# Shaping a nanobody for a DUF2190 family protein

How do you grip a surface where charged groups sit beside small nonpolar patches? This site on a DUF2190 family protein from Candidatus Hydrogenedentes mixes aspartates with alanine, glycine and larger hydrophobic residues, so a binder must displace water without leaving charges unpaired. All structures and outcomes here are computed predictions, not experimental measurements.

Target: MAYGDVGGAVTELVVTCRTPASGAVNIAAGDAVKLTGAYTVDNATADEDAVFGQALADADANNVAIPVKVRGICVFSYAGTAPTVDGVKGIVASATDGKVKTPASGNGQGVNVKVDTGAAQVHGSVVRKAIAGWT

Starting nanobody: EVQLVESGGGLVQPGGSLRLSCAASGFTVRFAEMAWYRQAPGKGRELVAGIGRRGDTYYADSVKGRFTISRDNAKNTLYLQMNSLRPEDTAVYYCAALVFDPDGGYFTTHWGQGTLVTVSS

Backbone model:
């Protein structure tokens, strides 16, 4: 059992989301995903995309259900410079393959709790998504 | 259980070609980041080629233009096509996959047993 490993439904929140109605869908389990509409997620492939959560299943078709972890400790692959554990900055999407990175400015999503530079992975709390008009 | 089984190694003359295969089970290759590594006698294991979850590929400088990584999703198999082989390509070649475990919430790197490639006249 690794640190940050959580058990039971009370410590995590997994939301059943849906893939988009159109366009290519290529989501792998473990990918950072973005919210593109009501309960709708897609792979967060644009640099600096806000991360809504982590996909827990593969999906390659439109309009299908996909479980997304939106609260708890998520382990993401990162691209580029290793994120830091500083109590404040989280992550945003990178342009690479469902990976995350340190935001270029501001704080991104969540709070990083461990960085494993050997594996190019960051453990982060995925919570406190900024919604338009909220601070 | 995740398993990776390499095959296709052997003895080949300089300038020749080989195609390595890595049969995967316990996960779907289409959705995994995968790579080939090699280890020559007395040296560390080094990256040869990789393929990302969406099919983007990358290569060590020493093999660019000669080696091609690919996968066949229907057969759940990763390939390395090696052309214009040189004696310095002699090594044990390993298949690796980075697989997400949704129950544990983390990624694990899985390795095959390796397949020997010997390039000698």
């Amino acid at each position: 059992m690794a640190y940050g490993d959580v058990g039971g439904a009370v410590t995590e929140l997994v939301v059943t989301c849906r893939t988009p109605a159109s366009g290519a869908v290529n989501i792998a389990a473990g990918d950072a995903v973005k919210l593109t509409g009501a309960y709708t997620v897609d792979n967060a492939t644009a640099d600096e995309d806000a991360v809504f959560g982590q996909a827990l299943a593969d999906a390659d078709a439109n309009n299908v259900a996909i479980p997304v972890k939106v609260r708890g400790i998520c382990v993401f692959s990162y691209a580029g410079t290793a994120p830091t554990v500083d109590g404040v900055k989280g992550i945003v999407a990178s342009a690479t393959d469902g990976k995350v990175k340190t935001p270029a400015s501001g704080n991104g999503q969540g709070v990083n709790v461990k960085v494993d530079t050997g594996a190019a992975q960051v453990h982060g709390s995925v919570v406190r998504k900024a919604i338009a008009g909220w601070t | 259980e995740v398993q990776l089984v390499e095959s296709g190694g052997g003895l080949v003359q300089p300038g020749g070609s080989l195609r390595l295969s890595c049969a995967a089970s316990g996960f779907t290759v289409r959705f995994a980041e995968m790579a080939w590594y090699r280890q020559a006698p007395g040296k560390g294991r080094e990256l040869v080629a990789g393929i990302g979850r969406r099919g983007d590929t990358y290569y060590a400088d020493s093999v660019k233009g000669r080696f091609t990584i690919s996968r066949d999703n229907a057969k759940n198999t990763l390939y390395l096509q090696m052309n214009s082989l040189r004696p310095e390509d002699t090594a044990v070649y390993y298949c690796a996959a980075l697989v997400f475990d949704p129950d544990g919430g983390y990624f694990t790197t899985h390795w095959g047993q390796g397949t020997l490639v010997t390039v000698s006249s």

Numbering is sequential along each chain, without an antibody scheme. Each variant is made from, and compared with, the baseline: the best design so far.

## 1. Positions 53, 54, 56 and 107

Is the nanobody predicted to bind better with R to Q at position 53, R to H at 54, D to Y at 56 and F to D at 107?

Result: No, far worse. In the baseline's CDR2 loop, R53 and R54 form salt bridges with target D31 and D97 respectively, while binder D56 sits near the like-charged D97. In CDR3, F107 rests against target G30, V75, F76 and Q121. The variant has no reliable pose; losing both arginines and the ring plausibly outweighs any relief of repulsion.

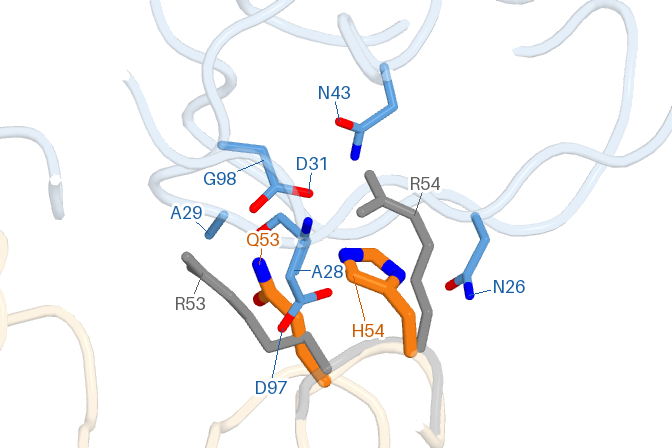
R to H at 54 and R to Q at 53 are overlaid on the baseline pose, with old side chains gray, new ones orange and target residues, including D31 and D97, blue. Dashes in these pictures mark polar contacts in a single prediction; the text counts only contacts that most of the models share.

## 2. Positions 31 and 100

Do F to W at position 31 and F to H at 100 impair predicted binding?

Result: Yes, severely. Binder F31, in CDR1, lies against target I27, A28, D58 and D60, and binder F100 covers target A29, G30, Q54 and L56. The variant cannot be placed confidently. Tryptophan may be too bulky, or histidine too polar.

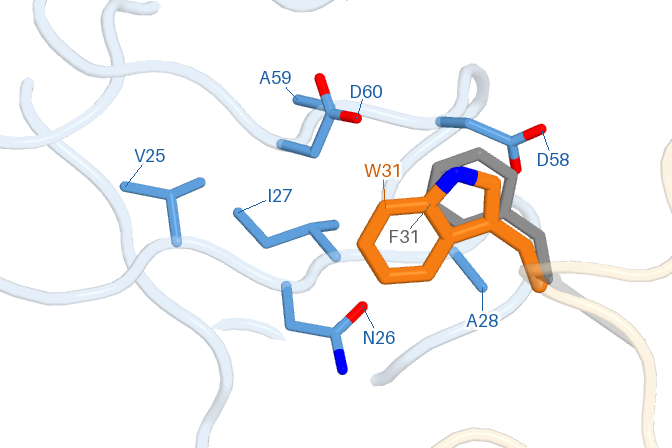
F to W at 31 is overlaid on the baseline pose near target I27, A28 and D60.

## 3. Positions 52, 98 and 105

Is the variant with G to A at position 52, L to K at 98 and G to L at 105 predicted to be the better binder?

Result: No, predicted worse. The original residues only graze the target: position 52 at D97, 98 at S77 and Q121, and 105 at V75. These light contacts do not explain the loss, and the new pose is uncertain.

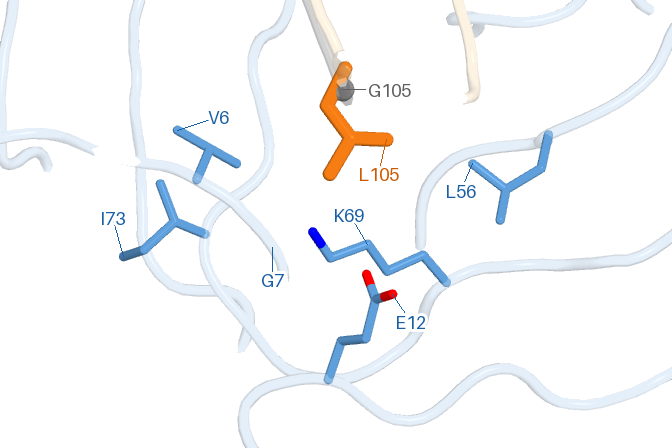
G to L at 105 is shown with target V6, L56 and I73.

## 4. Positions 31, 54 and 100

Do F to M at position 31, R to N at 54 and F to A at 100 improve modelled binding?

Result: No, they make it far worse. Two packing rings and the charge that pairs with target D97 disappear together, and no dependable pose emerges. Any of these losses could be responsible.

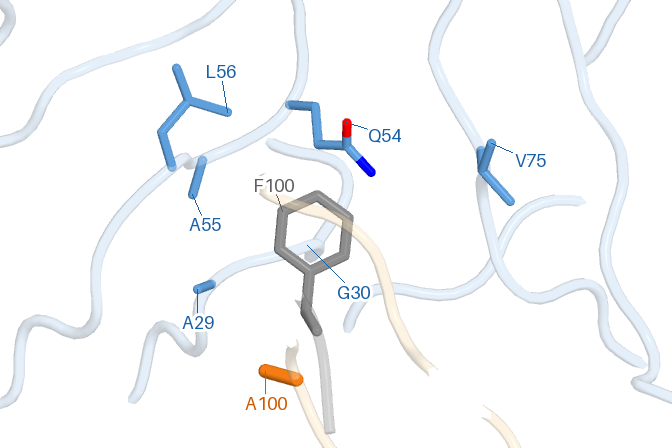
F to A at 100 is shown with target A29, G30, Q54 and L56.

## 5. Positions 100 and 102

Assume F to T at position 100 and P to L at 102 are introduced. Is binding predicted to drop?

Result: Yes, sharply, leaving no trustworthy pose. Threonine probably cannot cover the patch beneath binder F100. Binder P102 only brushes target L56, although replacing it could also alter the loop's shape.

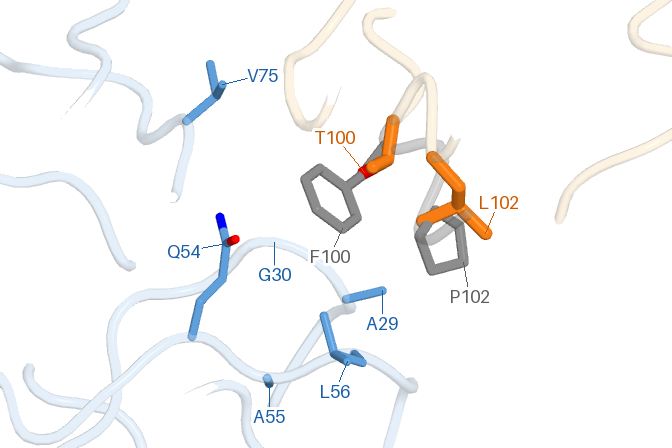
F to T at 100 and P to L at 102 are overlaid on the baseline pose near target A29, Q54 and L56.

## 6. Positions 28 and 107

With T to R at position 28 and F to Y at 107, is the modelled complex more or less stable?

Result: More stable, and this becomes the baseline. Binder T28 has no steady contact, whereas R28 joins binder R30 in pairing with target D60. Binder Y107 keeps the ring's packing, adds target S77 and hydrogen-bonds to the backbone of target G30. Either mutation may supply the gain, which comes despite binder R53 losing a backbone hydrogen bond to target D97.

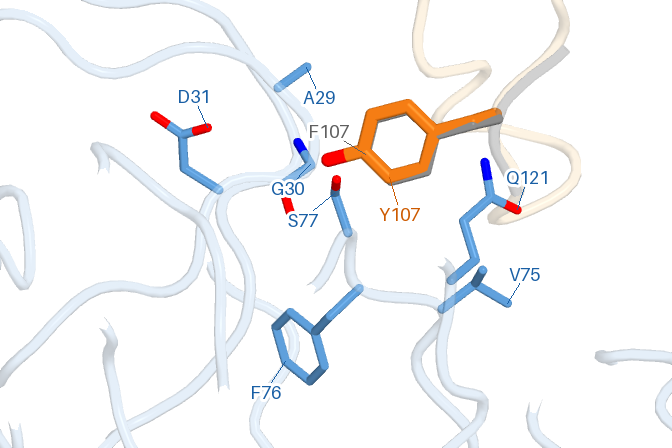
F to Y at 107 is shown with target G30, F76, S77 and Q121.

## 7. Positions 98 and 106

Is the nanobody expected to bind better with L to R at position 98 and Y to R at 106?

Result: No, about the same, so the baseline stands. Binder position 98 trades a light touch on target Q121 for a hydrogen bond to the backbone of target A119. Position 106 remains peripheral, and binder Y107 loses its packing against target V75. Gains and losses may cancel.

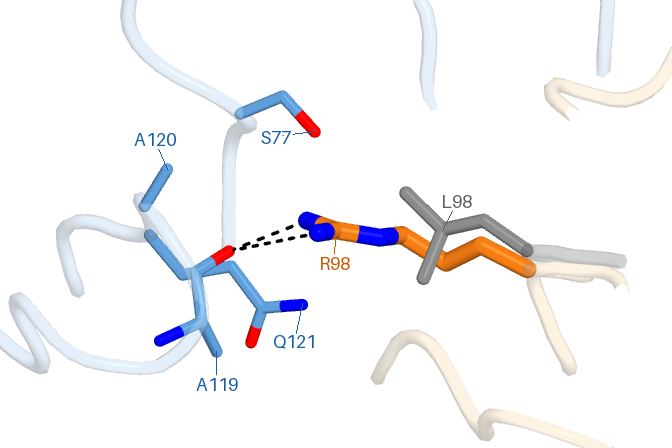
L to R at 98 is shown with target S77, A119, A120 and Q121.

## 8. Positions 28, 30, 54 and 105

Do R to Y at position 28, R to L at 30, R to N at 54 and G to W at 105 impair computed binding?

Result: Yes, greatly. The mutations remove both charges paired with target D60 and the one paired with target D97, and add bulk where glycine skims target V75. No convincing pose remains, plausibly because of the lost salt bridges.

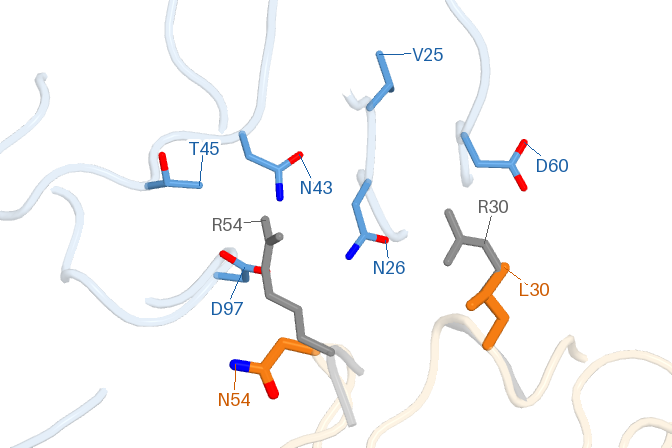
R to N at 54 and R to L at 30 are overlaid on the baseline pose near target D60 and D97.

## 9. Positions 30 and 31

Is the variant with R to K at position 30 and F to W at 31 predicted to be the better binder?

Result: No, predicted worse. Binder K30 keeps the salt bridge to target D60, but W31 loses phenylalanine's packing against target I27 and A59. Binder R53 gains packing against target D97. The lost contacts suggest that the larger ring fits less well, though lysine may contribute.

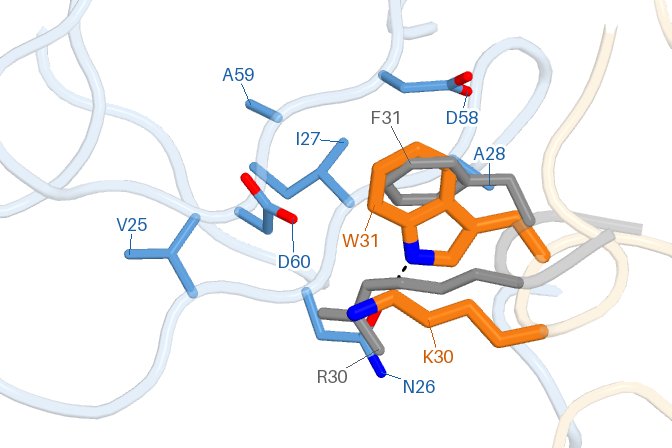
F to W at 31 and R to K at 30 are shown with target I27, A59 and D60.

## 10. Positions 30, 31 and 54

Do R to K at position 30, F to Y at 31 and R to K at 54 improve predicted binding?

Result: No, they make it worse. Binder K30 still pairs with target D60. Binder Y31 hydrogen-bonds to that aspartate but stops packing against it and target A59. Binder K54 touches target D97 without a salt bridge, suggesting that arginine's reach and geometry matter alongside its charge.

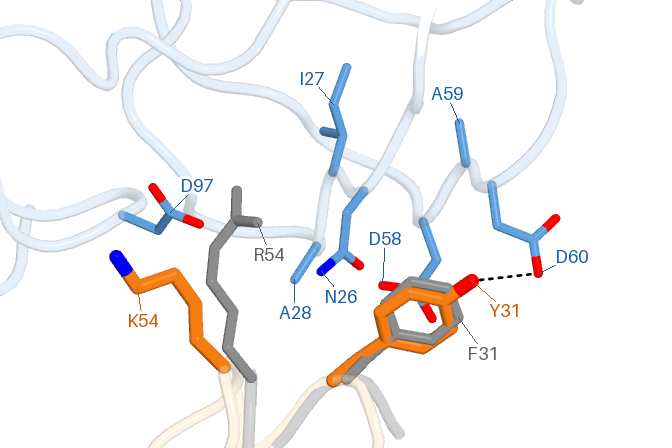
F to Y at 31 and R to K at 54 are shown with target A28, D60 and D97.

## 11. Positions 31, 53, 54 and 106

Assume F to P at position 31, R to K at 53, R to L at 54 and Y to L at 106. Is binding predicted to drop?

Result: Yes, steeply, with no reliable pose. Binder Y106 only grazes target V75, so the likelier causes are losing the CDR1 ring and replacing the arginines that pair with target D31 and D97.

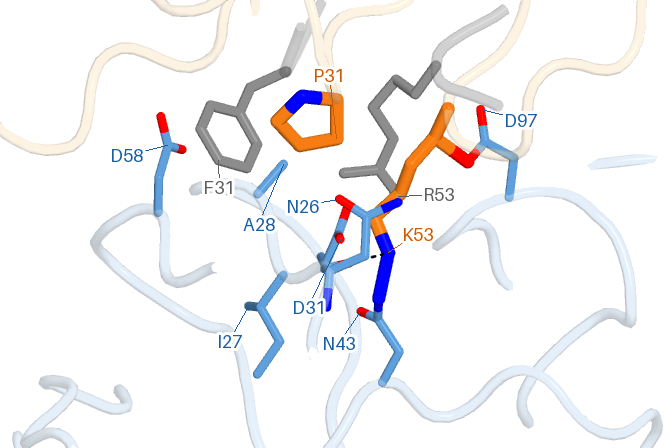
R to K at 53 and F to P at 31 are shown with target A28, D31 and D97.

## 12. Positions 31 and 53

With F to W at position 31 and R to Q at 53, is the computed complex more or less stable?

Result: Far less stable, and its pose is uncertain. Neutral glutamine cannot replace the salt bridge to target D31. Both original binder residues also lean on target A28, so the mutations may disturb one shared patch.

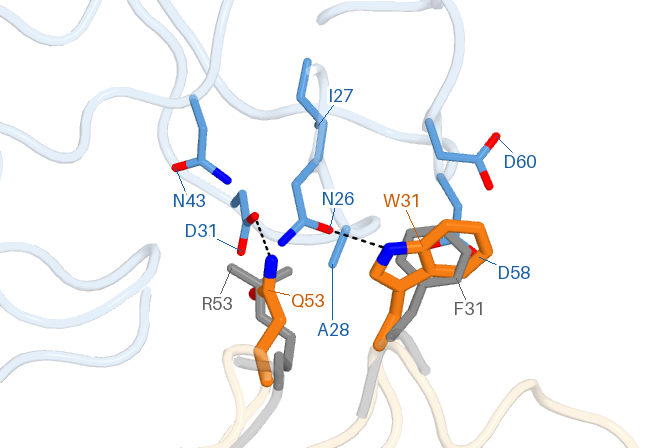
F to W at 31 and R to Q at 53 are shown with target A28, D31 and D60.

## 13. Positions 53 and 106

Is the nanobody predicted to bind better with R to G at position 53 and Y to R at 106?

Result: No, worse. Glycine gives up arginine's hold on the target: packing against A28, a salt bridge to D31 and a hydrogen bond to the D97 backbone. Binder position 106 still just brushes target V75, making position 53 the likelier cause.

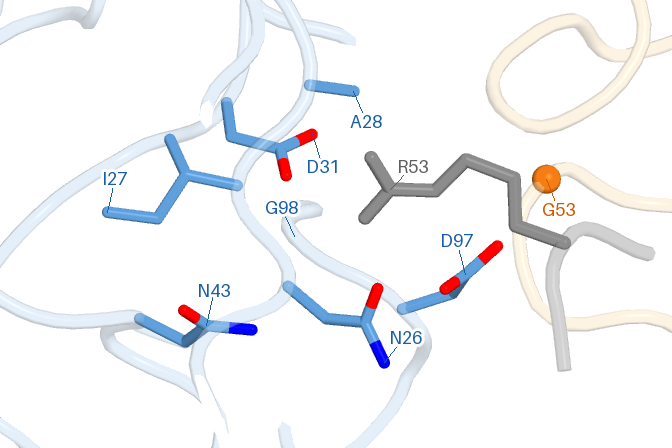
R to G at 53 is shown with target A28, D31 and D97.

## 14. Positions 52, 98, 102 and 104

Do G to L at position 52, L to R at 98, P to V at 102 and G to L at 104 impair predicted binding?

Result: No, they improve it, and all four enter the baseline. Where leucine grazes target Q121, binder R98 hydrogen-bonds to target S77 and the A119 backbone, despite the like-charged target K99 nearby. Binder V102 keeps proline's packing against target L56, and neither new leucine makes steady contact. Binder Y106 takes over packing against target V75 from Y107, which gains a backbone hydrogen bond to target Q121. R98 also appears in the neutral variant 7, so it cannot take sole credit.

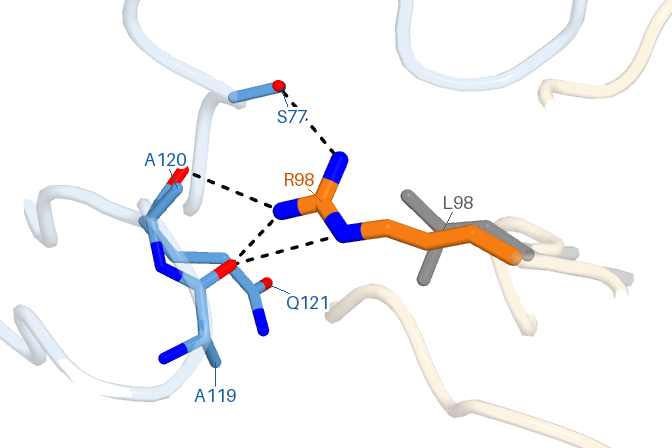
L to R at 98 is shown beside target S77, A119, A120 and Q121.

## 15. Positions 58, 99 and 103

Is the variant with Y to E at position 58, V to R at 99 and D to E at 103 predicted to be the better binder?

Result: Yes, predicted better, and it becomes the baseline. None of these positions steadily contacts the target before or after. Binder F31 gains packing against target A59, while binder R53 loses a hydrogen bond to target N26. The contacts do not clearly explain the gain.

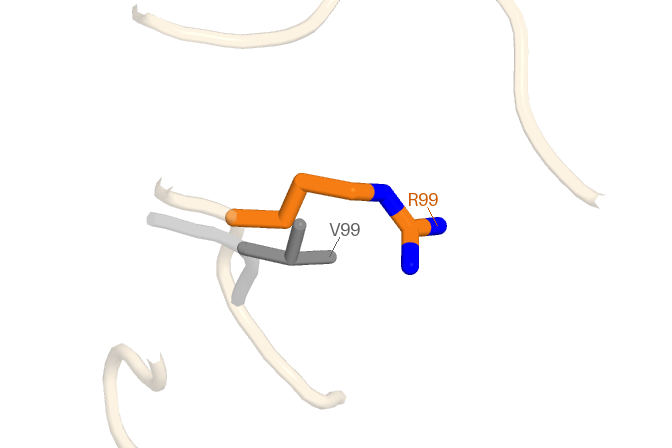
V to R at 99 is shown, with no target residue close enough to draw.

## What this target wants

The best design is variant 15, which combines the mutations of variants 6, 14 and 15 and is predicted to bind far better than the start.

Final nanobody: EVQLVESGGGLVQPGGSLRLSCAASGFRVRFAEMAWYRQAPGKGRELVAGILRRGDTEYADSVKGRFTISRDNAKNTLYLQMNSLRPEDTAVYYCAARRFDVELGYYTTHWGQGTLVTVSS

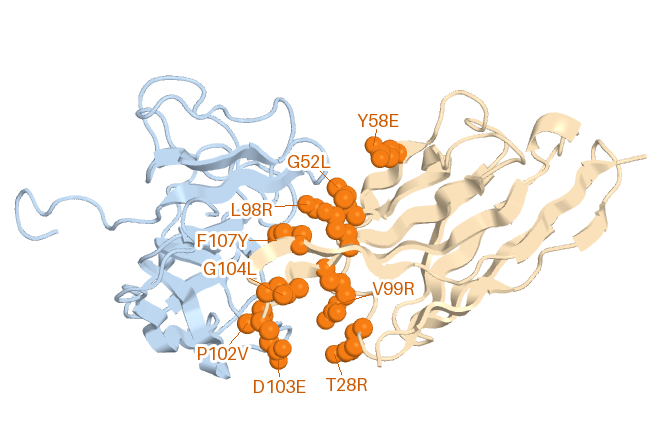
The final complex shows the target in pale blue, the binder in pale orange and side chains that differ from the start as orange spheres.

The predictions favor arginines facing the target's aspartates: binder positions 28 and 30 at D60, 53 at D31 and 54 at D97. Binder E33, never varied, pairs with target K99.

They also favor phenylalanine at binder positions 31 and 100, against the patches around target A28 and A29, and tyrosine at 107, which combines packing with a hydrogen bond. Binder R98, V102 and Y106 extend the interface. Because mutations always come in groups, these individual preferences are inferences.

The same predictions argue against removing the arginines that pair with aspartates, assuming lysine can stand in at 54, enlarging or removing the ring at 31, and putting small or strongly polar side chains at 100 or 107.